Editing an antibody Fv against a UPF0033 domain protein

The starting design is an antibody Fv modelled on a UPF0033 domain-containing protein from unclassified Euryarchaeota. All structures and outcomes here come from computation, and none has been measured.

Target: MSKVRRVDVLGFYCPVPVHEARRALNEMKEGEILEVISDDPETLHDIPALVARLNITLESVTENAGEFTFRLKNSEGKK

Starting design: VH: DVQLQESGPGLVKPSQSLSLTCSVTGYSITSRNYWNWIRQFPGNKLEWMGYIYEKGYTKYNPSLKNRVSITRDTSKNQFFLKLNSVTAEDTARYYCTRSEGQPFYWGQGTLVTVSA VL: DIVMTQSQKFMSTSVGDRVSITCKASQNLRDPLAWYQQKPGQSPKLLIYSADYRFTGVPDRFTGSGSGTDFTLTINNMKSEDLADYFCQQGFKKPHTFGAGTKLELK

Structure prediction before any mutation:
């Protein structure tokens, strides 16, 4: 059962959501899940780019009423 | 090289809607940028009204209490402000702006007076 | 909303002076603070972004400094063309908010 950490960055502009996501991931153990909740559409570009840079896994992105939930697994991805 | 130019009626009667157009040249409004409306009241106070972003996502200042909508016509490279139920307190110079994140790059501004 | 306070509405100065205009945020902003210059009848123009980065074409006599809640725009060797209104603006949290402005005037 993976621990899920939630980072709420509603109301913040780039680069805050990416910085807070990276900061949280640095504090997390291998295999733990981070959920990032944002309402800044720039994060639709920035969070996937962060995932690629860190070579970790983006499990899902859901959108609802202008809010985006990114689900990141803190484990090495090969893709 | 990027130009933003506001246009629309300079006089609007109370209770009607204010409609403005921003015409953009030298840059596509479908590019990865925020396309904003900001107004400046008599006395110089500035208020961010909202934006429309790349894929049409919008965000509005809650202070406008759902009176505002921002739309676009990508084929004309224009975006629009609509502000409903105006009063004299909406008299201001209205700017369209581009932002690449934090700072704003401003259009020329157009004065809108709300008066009977 | 983050309140941006420019405590001086007016500042009297002379050509050649060093002028410091302050801006205080109601919350810690980290970096995303901008300064704008506005002359009568003109739109605001970007001077400084990210608290201390000068925008392209802005003379180096303009410098930005500060962090957190306290920010300063400094004009070294003030020139007559620098007489204008100056506004700070936070880009940290929605909605974007502006200081009320500081008008720079000749003595």
């Amino acid at each position: 059962m993976s621990k899920v950490r939630r980072v709420d960055v509603l109301g913040f502009y780039c680069p805050v959501p990416v910085h807070e996501a990276r900061r949280a991931l640095n504090e997390m153990k291998e295999g733990e899940i981070l959920e990032v909740i944002s309402d800044d559409p720039e994060t639709l570009h920035d969070i996937p780019a962060l995932v690629a840079r860190l070579n970790i896994t983006l499990e899902s992105v859901t959108e609802n009423a202008g809010e985006f939930t990114f689900r990141l697994k803190n484990s090495e991805g090969k893709k | 090289d990027v130009q933003l130019q506001e246009s629309g009626p300079g006089l609007v009667k109370p209770s009607q809607s204010l409609s403005l157009t921003c015409s953009v040249t030298g840059y596509s409004i479908t590019s990865r940028n925020y396309w904003n409306w900001i107004r400046q009241f008599p006395g110089n106070k500035l208020e961010w009204m909202g934006y429309i972003y790349e894929k049409g996502y919008t965000k509005y200042n809650p202070s406008l209490k759902n009176r505002v909508s921002i739309t676009r016509d990508t084929s004309k490279n224009q975006f629009f402000l609509k502000l409903n139920s105006v009063t004299a307190e909406d008299t201001a110079r209205y700017y369209c702006t581009r932002s690449e994140g934090q700072p704003f790059y401003w259009g020329q501004g157009t004065l809108v007076t709300v008066s009977a | 909303d983050i309140v941006m306070t420019q405590s001086q509405k007016f500042m009297s100065t002379s050509v050649g002076d060093r002028v410091s205009i302050t801006c205080k945020a109601s919350q810690n902003l980290r970096d995303p603070l901008a300064w704008y210059q506005q002359k009568p009848g003109q739109s605001p123009k970007l001077l400084i972004y990210s608290a201390d980065y000068r925008f392209t074409g802005v003379p180096d006599r303009f410098t930005g400094s500060g962090s957190g809640t306290d920010f300063t725009l400094t004009i070294n060797n003030m020139k007559s063309e620098d007489l204008a209104d100056y506004f700070c603006q936070q880009g940290f949290k929605k909605p974007h908010t502006f200081g009320a402005g500081t008008k720079l005037e000749l003595k």

Binder residues carry H: for the heavy chain or L: for the light, numbered sequentially along each chain. Residues without a prefix are the target's.

The heavy chain covers the helix running from P41 to D46. H:R32 forms salt bridges with E42 and D46, while H:Y51, H:Y53 and H:Y57 gather around P41. Just before the helix, D39 pairs with H:K59 and L:K94. The light chain's CDR-L3 lies along the G11–Y13 loop, and L:R30 reaches E20. Each round edits the reference, the best design so far, and is compared with it.

Round 1 combines H:Y51V and L:K93V, and is predicted to bind worse. In the reference, H:Y51 in CDR-H2 rests against Y13 and P41, and L:K93 in CDR-L3 lies along F12. Valine may be too short for either job, but the variant has no reliable pose and the edits cannot be separated. Both are dropped.

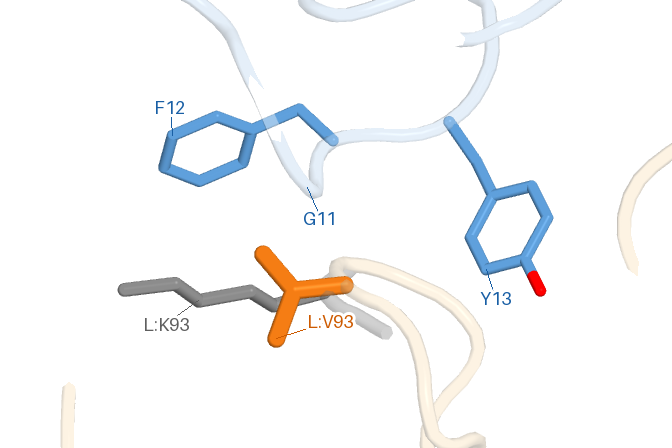
L:K93V near G11, F12 and Y13, with the variant laid onto the earlier pose, the old side chain gray, the new one orange and target residues blue. These views use one predicted model apiece and draw its polar contacts as dashes; the text goes by what most predictions agree on, which may be fewer bonds.

Round 2 tries H:Y53S, and the predicted effect is negative. This CDR-H2 tyrosine touches P41 and hydrogen-bonds to E42. Serine keeps a hydroxyl but probably lacks the reach to use it, although the model settles on no pose that could confirm this. The tyrosine stays.

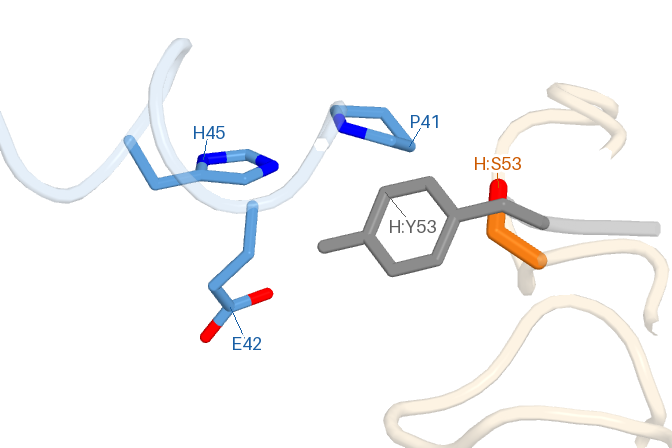
H:Y53S near P41, E42 and H45, with the variant laid onto the earlier pose.

In round 3, L:P32L is predicted to boost binding. The CDR-L1 proline makes no consistent contact, whereas leucine meets P15. The longer nonpolar side chain plausibly covers a hydrophobic spot that was left unused. This variant becomes the reference.

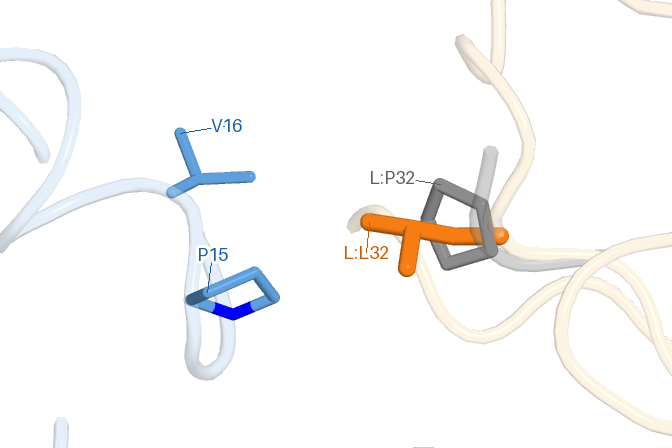
L:P32L beside P15 and V16.

Round 4 makes H:P103I and comes out ahead in the prediction. Neither residue at this CDR-H3 position holds a contact with the target, but neighbouring H:Q102 regains the hydrogen bond to the C14 backbone that it had at the start. Removing proline's constraint may help the loop settle. The edit is kept.

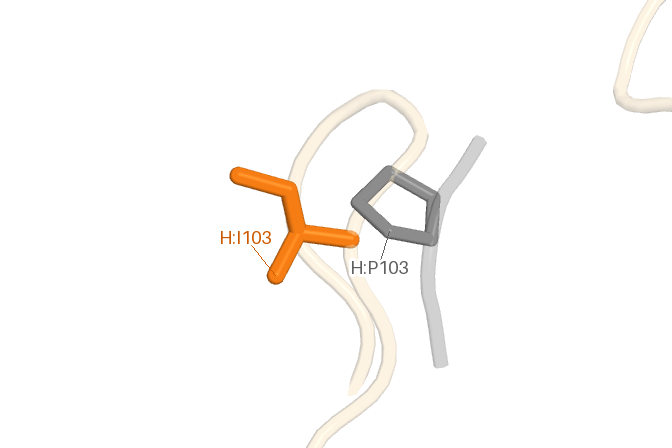
H:P103I, with no target residue close enough to draw.

With L:F92V in round 5, predicted binding is about unchanged. Valine gives up the phenylalanine's contact with V16, yet still touches F12 and keeps the backbone hydrogen bond to Y13. The aromatic ring therefore seems dispensable at this CDR-L3 position. The reference stays as it is.

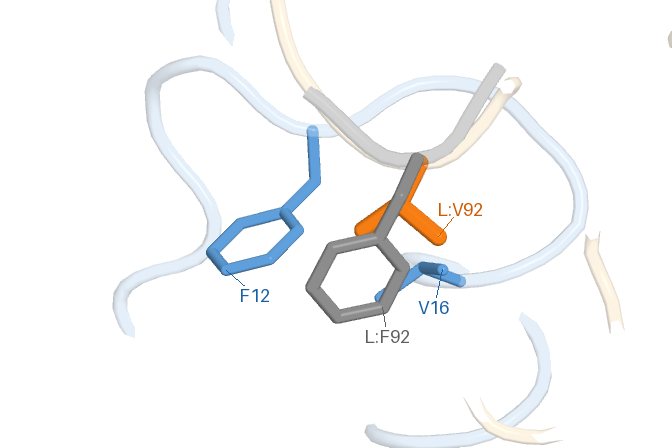
L:F92V beside F12 and V16.

Round 6 introduces H:K55E, which is predicted to diminish binding. Neither side chain at this CDR-H2 position engages the target steadily, but nearby H:Y57 loses its hydrogen bond to E63. Extra negative charge may be unwelcome near this acidic surface, though that explanation is indirect. The lysine remains.

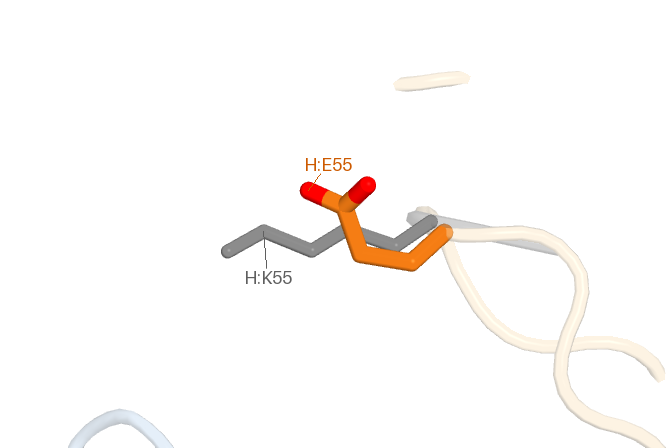
H:K55E, with no target residue near enough to show.

Round 7 pairs H:K59S with H:E100R, and the variant is predicted to bind better. Serine gives up the H:K59 salt bridge to D39, while L:K94 gains a hydrogen bond to that residue's backbone. In CDR-H3, arginine replaces an unengaged glutamate and forms a salt bridge with E42, and the H:Q102 bond to C14 disappears. Turning an acid into a base suits this acidic helix, but neither edit is tested alone. Both carry forward.

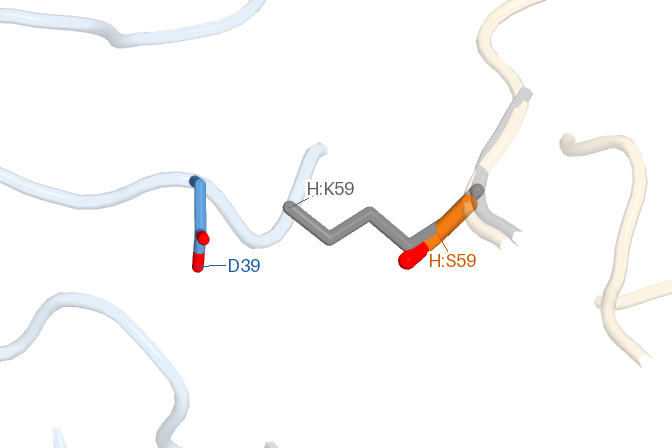
H:K59S beside D39.

In round 8, H:R32E comes out behind in the prediction. The CDR-H1 arginine bridges to E42 and D46 and leans on H45. Glutamate still touches H45 and even hydrogen-bonds to it, but forfeits the salt bridges and puts a negative charge beside E42. The new bond apparently cannot repay that cost, and arginine is retained.

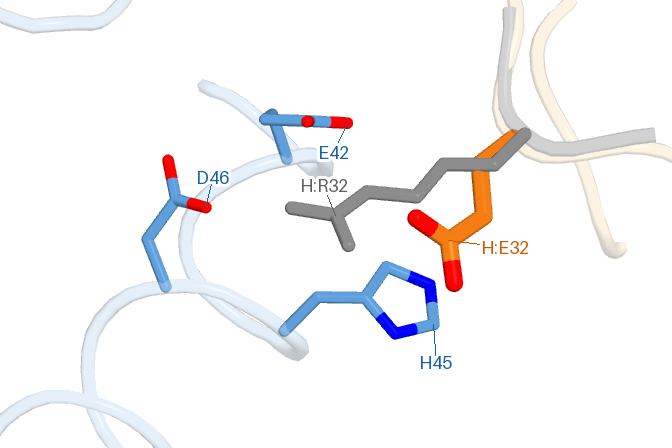
H:R32E among E42, H45 and D46.

Round 9 brings together H:R32T, L:P95V and L:H96W, and is predicted to bind far worse. Threonine keeps the H45 contact without the salt bridges. In CDR-L3, valine loses the proline's faint touch on Y13, and tryptophan sits against Y13 without the histidine's hydrogen bond. The L:F92 backbone bond to Y13 also goes, although H:Y51 gains contact with that residue. Polar contacts suffer on both chains, so no single edit can be blamed. None is kept.

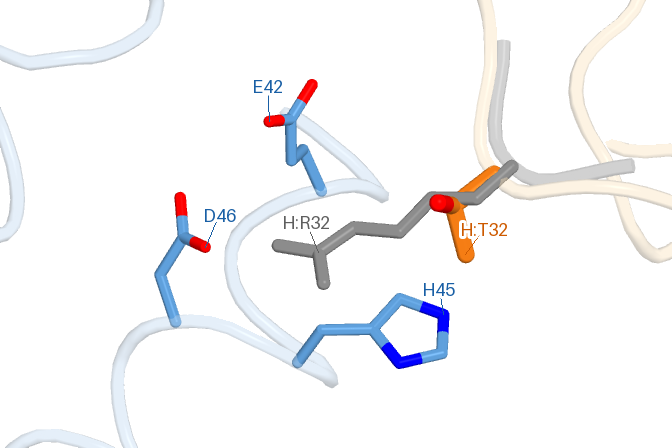
H:R32T among E42, H45 and D46.

Round 10 tests H:Y34L, and the predicted effect is roughly neutral. This CDR-H1 position trades a hydrogen bond to D40 for nonpolar contact with P41. Elsewhere, hydrogen bonds appear from the H:G101 backbone to E42, from H:Q102 to the C14 backbone, and from the L:H96 backbone to Y13. Meanwhile H:R32 and H:Y53 lose their polar links to E42, and H:Y57 leaves P41. Gains and losses seem to cancel, and the reference keeps its tyrosine.

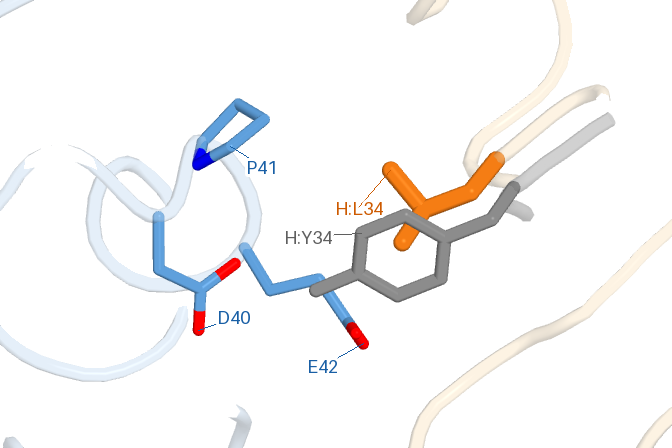
H:Y34L beside D40, P41 and E42.

For round 11, L:F92W with L:K93R is predicted to diminish binding. Tryptophan reproduces the phenylalanine's contacts with F12, V16 and Y13. Arginine stays against F12, as lysine does, and adds a hydrogen bond to the L10 backbone. These contacts do not explain the decline, and the pair is set aside.

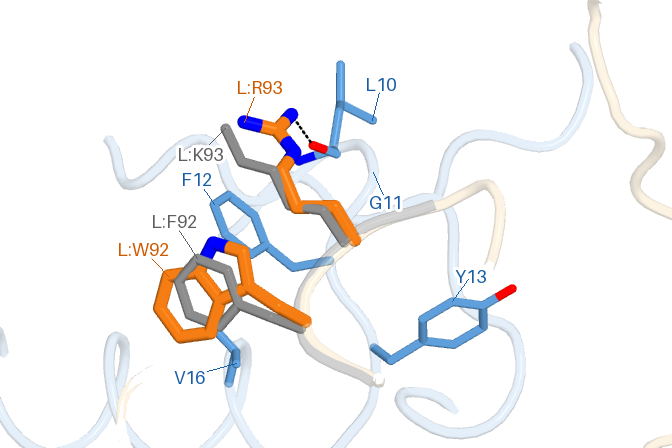
L:F92W and L:K93R alongside L10, G11, F12, Y13 and V16.

Round 12 applies H:Y51W, H:E54L and H:Y57D, all in CDR-H2, and comes out far behind in the prediction. In the reference, H:Y51 touches P41, H:E54 hydrogen-bonds to H45, and H:Y57 spans P41, L44, E63 and F68 while bonding to E63. The variant yields no dependable pose. Aspartate would put an acid near E63 in place of a broad ring, leucine cannot make the H45 bond, and tryptophan may crowd its site. Any of these could contribute, and all are discarded.

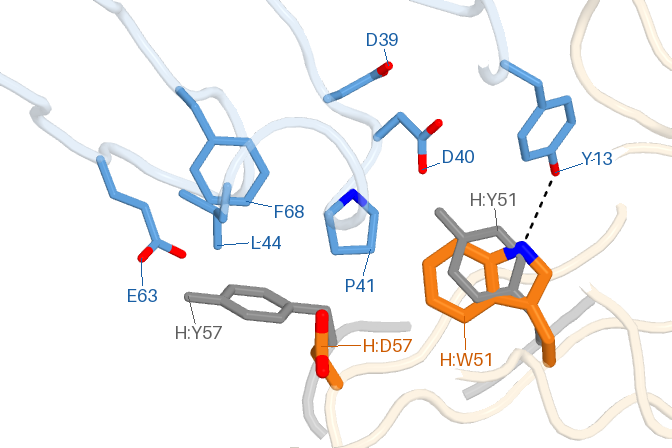
H:Y57D and H:Y51W with Y13, D39, D40, P41, L44, E63 and F68.

Round 13 combines H:N33S and L:H96N, and the predicted effect is positive. The CDR-H1 position has no lasting target contact before or after, though adjacent H:Y34 now rests against Y13. Asparagine preserves both the histidine's packing and its hydrogen bond with Y13. The smaller side chains may let Y13 sit more snugly, but their shares are unresolved. Both join the reference.

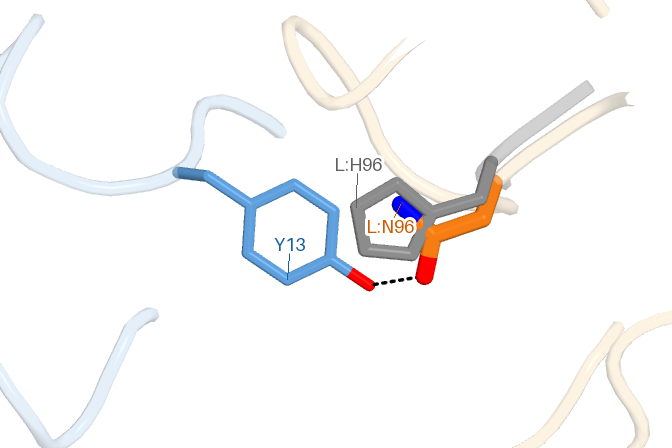
L:H96N beside Y13.

Round 14 returns to H:Y53S, which on this reference is predicted to bind far worse. Tyrosine here lies against P41, E42 and H45 and hydrogen-bonds to E42, whereas serine retains only the P41 contact. The H:Y57 bond to E63 and the H:R100 salt bridge to E42 vanish too, suggesting that the ring steadies the surrounding interface. Tyrosine stays again.

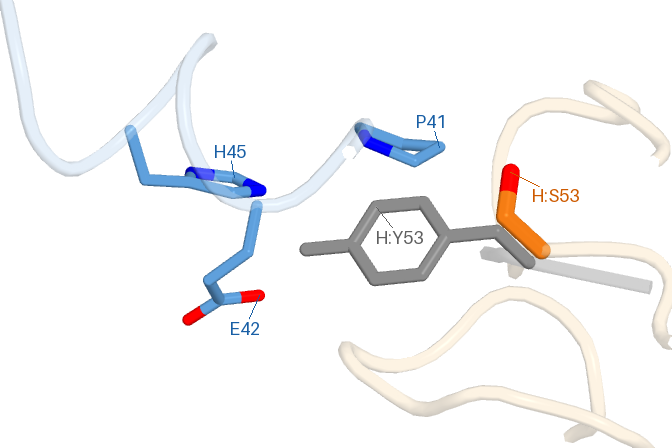
H:Y53S beside P41, E42 and H45.

In round 15, H:G101N, H:F104W and L:F92V together are predicted to boost binding. In CDR-H3, asparagine just grazes E42 where glycine made no steady contact, and tryptophan stays off the target like the phenylalanine before it. Valine again drops V16 while keeping F12 and the Y13 backbone bond, and L:K93 gains contact with G11. Since L:F92V alone made little difference earlier, the gain may involve the CDR-H3 edits, though the contacts leave the mechanism unclear. All three are kept.

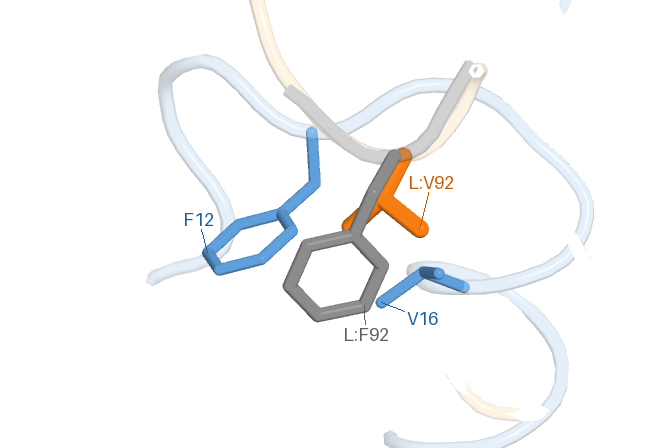
L:F92V next to F12 and V16.

This last variant is the best overall. It has a confidently modelled interface and is predicted to bind far better than the start. It carries H:N33S, H:K59S, H:E100R, H:G101N, H:P103I, H:F104W, L:P32L, L:F92V and L:H96N.

Final design: VH: DVQLQESGPGLVKPSQSLSLTCSVTGYSITSRSYWNWIRQFPGNKLEWMGYIYEKGYTSYNPSLKNRVSITRDTSKNQFFLKLNSVTAEDTARYYCTRSRNQIWYWGQGTLVTVSA VL: DIVMTQSQKFMSTSVGDRVSITCKASQNLRDLLAWYQQKPGQSPKLLIYSADYRFTGVPDRFTGSGSGTDFTLTINNMKSEDLADYFCQQGVKKPNTFGAGTKLELK

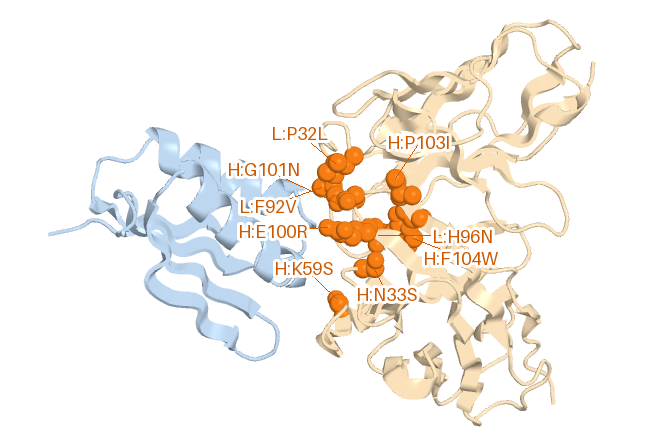
The final complex, with the target pale blue, the binder pale orange and side chains that differ from the start as orange spheres.

The predictions favor positive charge facing the target's acidic helix, with H:R32 at E42 and D46 and H:R100 at E42. They also favor tyrosines around P41. The evidence is clearest for H:Y53, while H:Y51 and H:Y57 were changed only alongside other edits. L:K94 pairs with D39 throughout the retained designs' start and end points, whereas the H:K59 bridge can be given up, at least together with H:E100R.

On the light-chain side, the predictions favor a leucine at L:32 to reach P15, backbone hydrogen bonds from CDR-L3 to G11 and Y13, and a compact polar residue at L:96 that can bond to Y13. Valine is enough at L:92. Positions off the interface, such as H:103, can also matter. The changes to avoid are acids at H:32 or H:55, shrinking H:Y53 to serine, and combinations that strip away the tyrosines of CDR-H2 or the hydrogen bonds to Y13.